# Minibinder mutants against an electron transfer flavoprotein subunit

The target was the electron transfer flavoprotein small subunit from Anaerostipes.

Target sequence: MNILVYLKEVPPKEEQVKYQTAEGISDSDKNVLKEALNLRDQEGGGTVTAMVIGPPEAEKTAREALTWGVDRAVLVFKKETGDISHSAKLLAGAIEAEGMFDIILCGRQAIDGDAAHMAAITAFFLKIPLIAYSKKMKVSDKKIFNWCMALEGTERTESSLPALVLSVREDNALRHPNVADIMSAYAESTVIPVSKAEQGKTKKIIKQVREYIPDEAPKNRQMLTGRDEQELAEKLWQLIKEKEAV

Starting binder sequence: MIKEIDVDEALEHMRSFYEEAREFVEEEGDDELARELLDLISGGRYPEEIEEVVRGIREGDRETALKALSLVIIAFYRNTGMIRIKSEEELS

All structures and binding effects described here were computed, not measured.

## Strand 1 and the loop after helix 2

The first mutant combined I5V, Y46I and E63P and was predicted to bind far worse than the starting design, which remained the parent. In that parent, binder I5 paired its backbone with target L224, binder Y46 hydrogen-bonded to target E229, and binder E63 lay against target W237. The mutant could not be placed reliably. Proline may have disrupted helix 4, but its effect was not isolated.

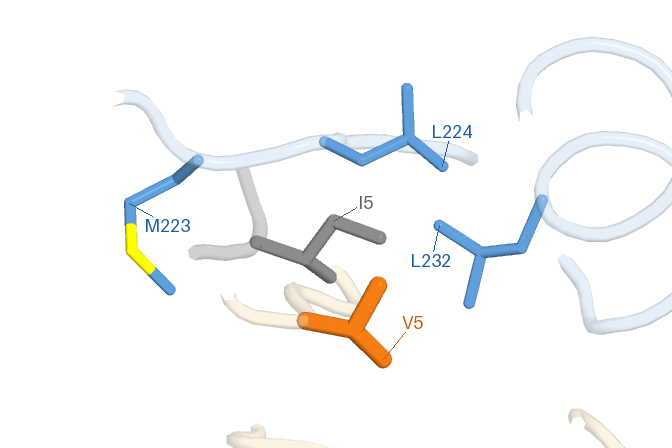
I5V beside target M223, L224 and L232, with the old side chain gray, the new one orange and target residues blue. Only one of the repeated predictions is pictured each time, with dashes for its possible hydrogen bonds; the text follows the consensus of the predictions, so the two can differ.

With R45E, the modelled interface deteriorated. Binder R45, in a loop, had only grazed target E155, and the glutamate found no lasting partner. The binder shifted, losing contacts that included its E12 salt bridge to target R210. Added negative charge may have been unwelcome near an acidic residue.

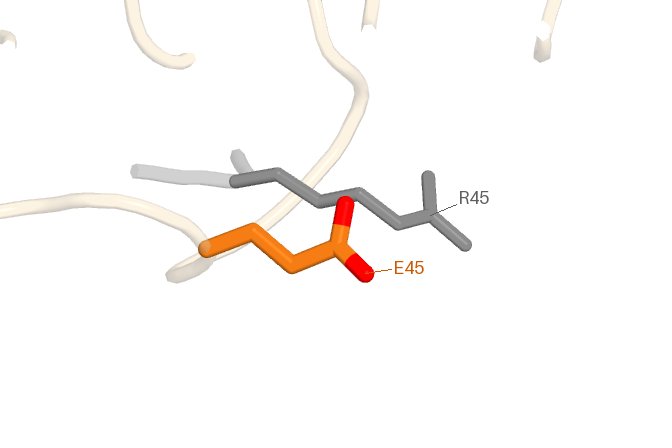
R45E, with the old binder laid onto the new pose.

D6P, in strand 1, was predicted to be helpful and was carried forward. Proline gave up the aspartate's salt bridge to target R221 but still rested on target M223, while binder H13 gained a hydrogen bond to target D114. Proline restricts the backbone and may have steadied the junction between the strand and helix 1.

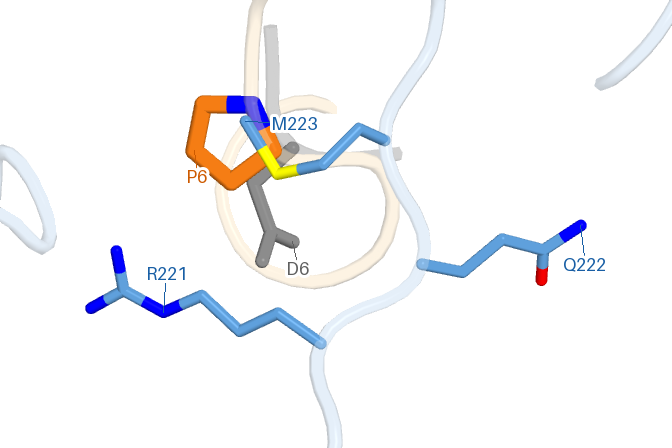
D6P beside target R221, Q222 and M223.

## The helical face and the N-terminal segment

The E19I, F24L and R62L mutant was expected to be a much weaker binder than the new parent. Position 19 had no steady contact before or after, and binder L24 still met target F124, though without an aromatic ring. In helix 4, L62 lost the arginine's packing and backbone hydrogen bond with target V246. Losing either the ring or the arginine could have mattered.

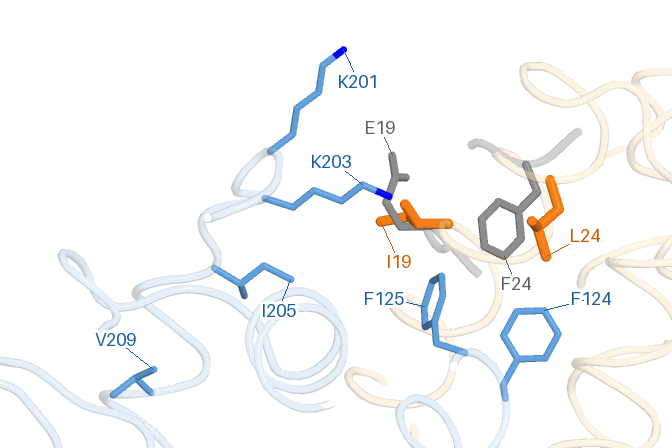
F24L and E19I with target F124, F125, K201, K203, I205 and V209.

I2R alone was predicted to be very harmful. The isoleucine, in the binder's N-terminal loop, had lain against target T225, whereas the arginine sat beside target R227. Repulsion between these positive charges probably compounded the lost packing.

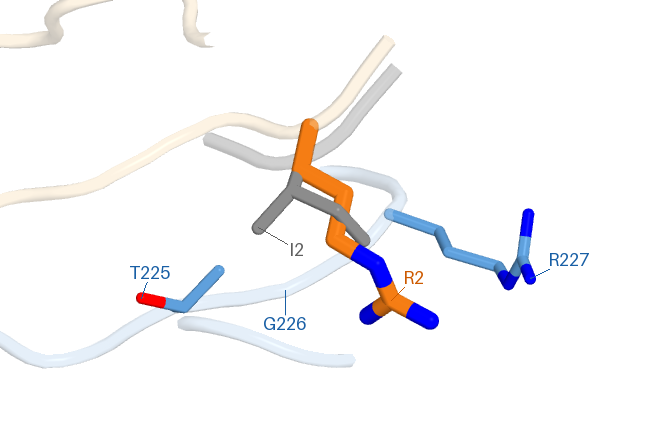
I2R near target T225, G226 and R227.

Combining I2L, I5V and E36D gave a mutant predicted to bind worse. Binder L2 also left target T225 for R227, this time without a charge conflict. Binder V5 kept the backbone pairing with target L224 and touched target L232. In helix 2, the shorter D36 lost the salt bridge to target K127, suggesting that the same charge could not make up for less reach.

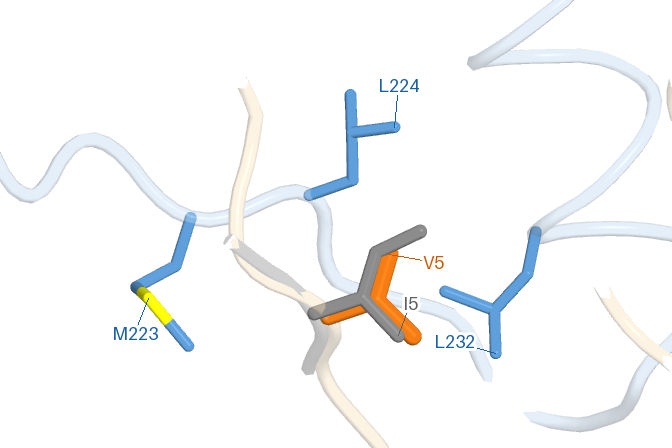
I5V among target M223, L224 and L232.

The modelled interface deteriorated with E4T, E12R and L33E. Binder T4 retained target T225 but lost M223, and binder R12 bridged to target D114 instead of R210. Binder E33 traded packing against target F124 for a salt bridge to target K127. The new charge pairs may not have repaid the lost packing.

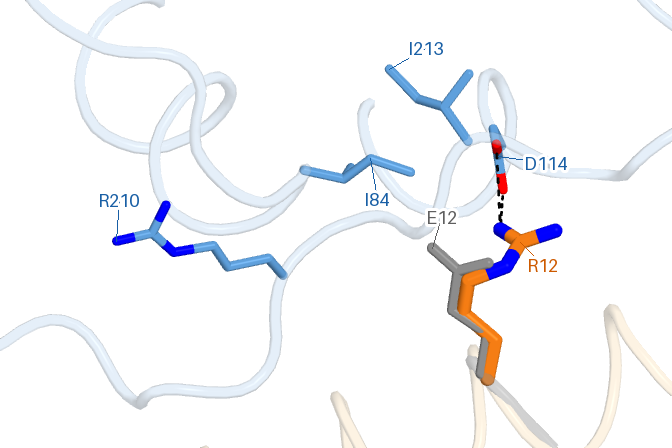
E12R with target I84, D114, R210 and I213.

I5L, E36K and N79Q together were expected to make a weaker binder. Binder L5 preserved the contacts with target L224, and position 79 in helix 4 still only skimmed the target. The clearest loss was the salt bridge from binder position 36 to target K127, which a lysine cannot form, although that mutation was not tested alone.

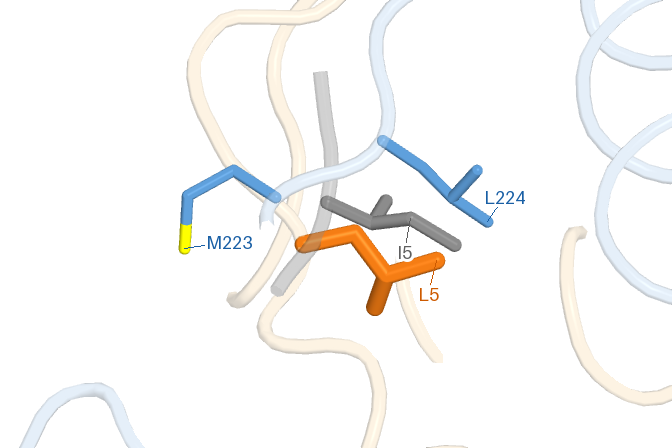
I5L next to target M223 and L224.

## Helix 1 and the adjoining strand

E9D, in helix 1, was predicted to be harmful. Aspartate kept the salt bridge to target R221 but no longer touched target D112, and binder H13 lost its hydrogen bond to target D114. The shorter side chain may have loosened the fit against this target loop.

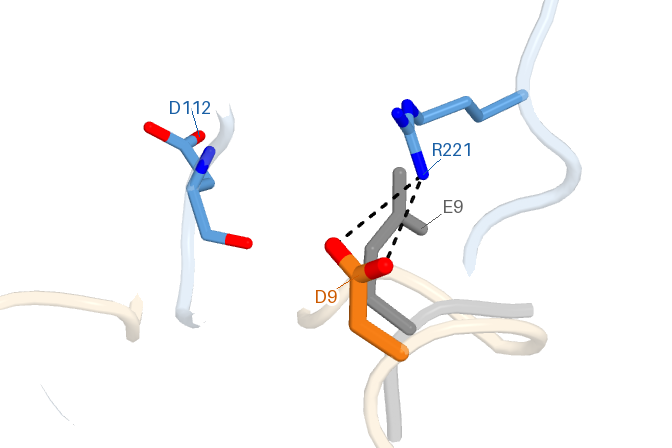
E9D with target D112 and R221.

A mutant carrying E4W, F17L and K67R was predicted to bind far worse, and no dependable complex emerged. In the parent, binder E4 lay across target M223 and T225, binder F17 against target H117 and I121, and binder K67 along target W237. Each packing site changed shape, so the cause could not be assigned.

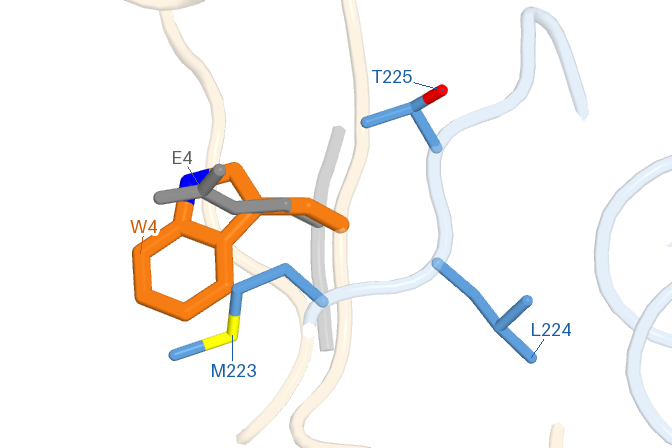
E4W beside target M223, L224 and T225.

E20D was predicted to be harmless, but brought no gain and was not kept. This helix 1 position exchanged a salt bridge with target K89 for a hydrogen bond to target S85. One polar contact seemed able to stand in for the other.

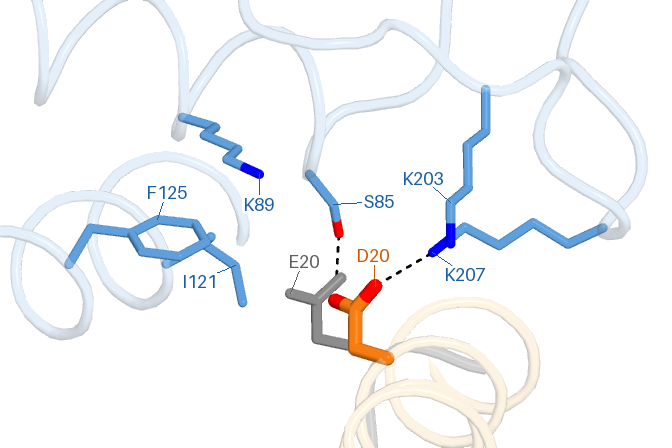
E20D with nearby target residues, including S85 and K89.

With E12L, E23K and F76K, the modelled interface deteriorated sharply, leaving the binder's placement uncertain. Binder E12 had bridged to target R210, while binder E23 had no regular partner. F76, in helix 4, had covered target A116, H117 and A120. Burying a lysine on that largely nonpolar patch was a plausible cost, as was removing the salt bridge.

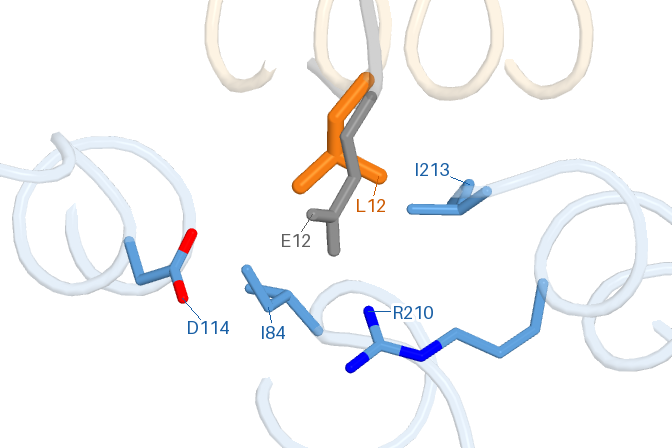
E12L laid onto the parent's pose, with target I84, D114, R210 and I213.

The strand 1 mutant K3N was expected to be a weaker binder. Asparagine kept the backbone pairing with target G226 and added hydrogen bonds to the target backbone at G226 and R227, but lost contact with target L151. The lysine's long hydrocarbon stem may have been worth more than those bonds. Contacts with target V246 were also lost.

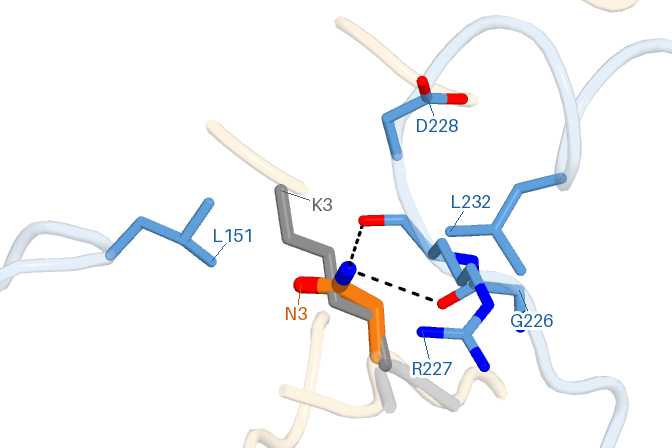
K3N among target L151, G226, R227, D228 and L232.

H13F was predicted to be very harmful and yielded no trustworthy binding pose. The helix 1 histidine had fitted against target G113 and H117 and hydrogen-bonded to target D114. Phenylalanine is larger and cannot make that bond, so this site appeared to favor a compact, polar ring.

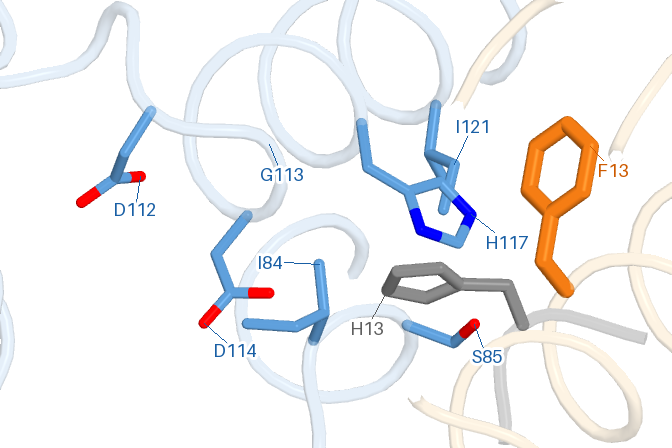
H13F with surrounding target residues, including G113, D114 and H117.

Far worse binding was predicted for A10Y, E28D and E36N, a mutant that could not be positioned with confidence. Binder A10 had only brushed target L236, and tyrosine may have been too bulky there. Binder E28 had no stable contact, while E36N removed the charge paired with target K127. These effects could not be separated.

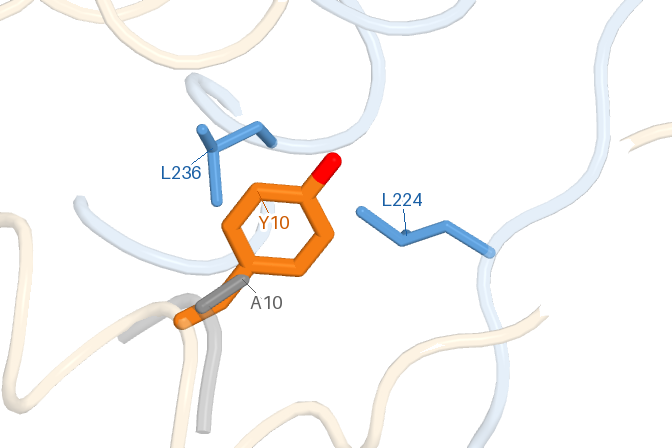
A10Y near target L224 and L236.

## The helices and the C-terminal loop

L40M, in helix 2, left predicted binding about the same, and the parent was retained. Methionine still covered target A120, A123 and F124, though not L130. The patch apparently tolerated another hydrophobic side chain of similar size.

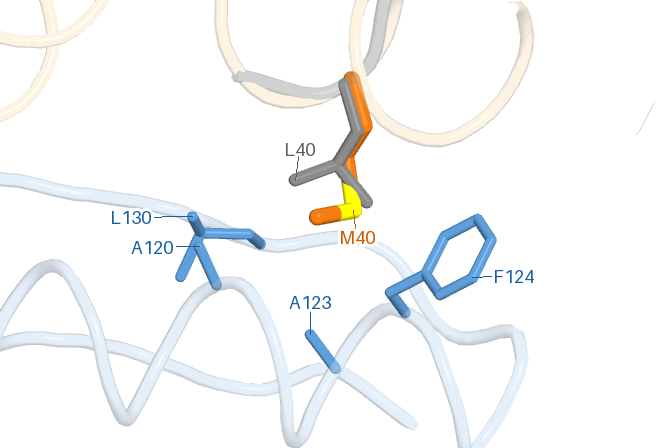
L40M with target A120, A123, F124 and L130.

The E9D, E12R and I85R mutant was predicted to bind better and became the parent. Binder D9 held both target D112 and R221, and binder R12 bridged to target D114 in place of R210. In the C-terminal loop, R85 stayed against target L151 and added a hydrogen bond to its backbone. Binder R45 also gained a salt bridge to target E229. E9D had been unfavorable alone and E12R had appeared in an unfavorable combination, so the gain may have come from I85R or from the mutations acting together.

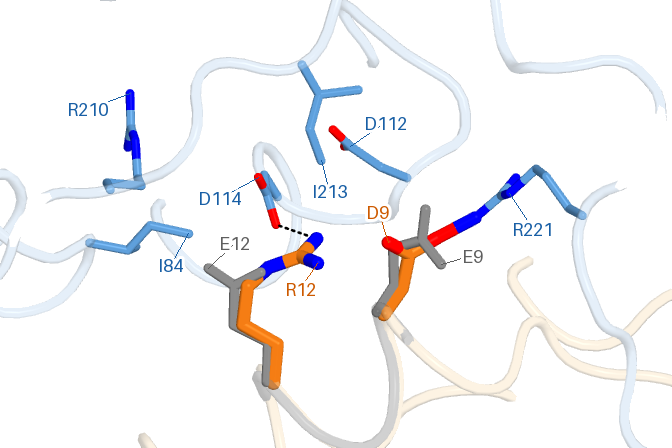
E12R and E9D with target residues including D112, D114, R210 and R221.

Against this parent, the modelled interface deteriorated greatly with E4F, F17V and L71K. Binder F4 lost target T225, and the smaller binder V17 lost target I121. In helix 4, K71 hydrogen-bonded to target Q230 and still touched A233, but no longer lay against E229. Thinner packing across these sites was a likely explanation, despite new contacts from binder S70 and I73.

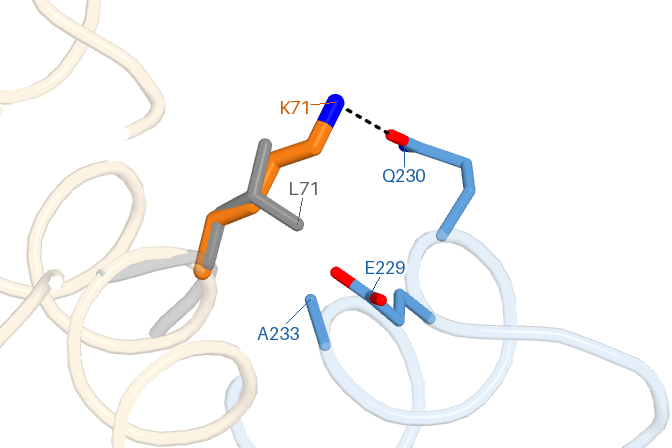
L71K beside target E229, Q230 and A233.

## The whole interface

The best design carried D6P, E9D, E12R and I85R. It was predicted to bind far better than the starting design, with a confidently modelled interface.

Final binder sequence: MIKEIPVDDALRHMRSFYEEAREFVEEEGDDELARELLDLISGGRYPEEIEEVVRGIREGDRETALKALSLVIIAFYRNTGMIRRKSEEELS

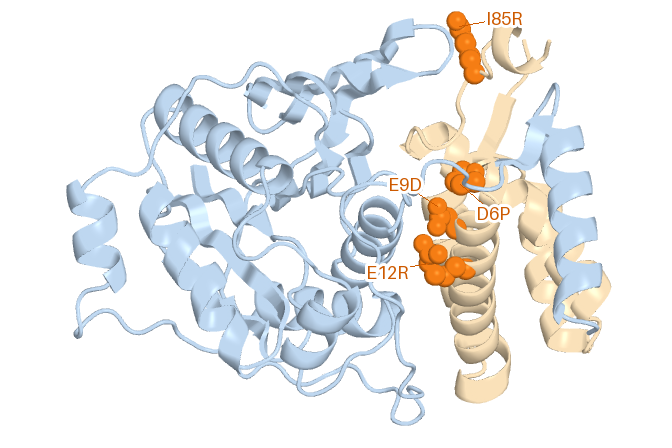
The final complex, with the target pale blue, the binder pale orange and side chains that differ from the start as orange spheres.

The predictions favored a binder whose K3, I5 and V7 paired backbones with target G226, L224 and Q222. Along this segment they preferred isoleucine at binder position 2, a long side chain at 3 and proline at 6, the only mutation that helped when tested alone.

Hydrophobic side chains carried much of the modelled helical interface. Binder F17 and F76 covered the target helix from A116 to I121, binder F24, L33, L37 and L40 surrounded target F124, and binder L11, M14, L71 and I74 lined the target helix bearing A233, L236 and I240. Among polar residues, the predictions favored histidine at binder position 13, facing target D114, arginine over glutamate at 45, and D9, R12 and R85 as a set. Aspartate at 20 and methionine at 40 were tolerated.

Single mutants argued against a positive charge beside target R227, asparagine at binder position 3, phenylalanine at 13 and shortening E9 by itself. With less certainty, combined mutants argued against shrinking binder F17 or F24, putting charges at 33, 71 or 76, adding bulk at 10, or placing proline in helix 4.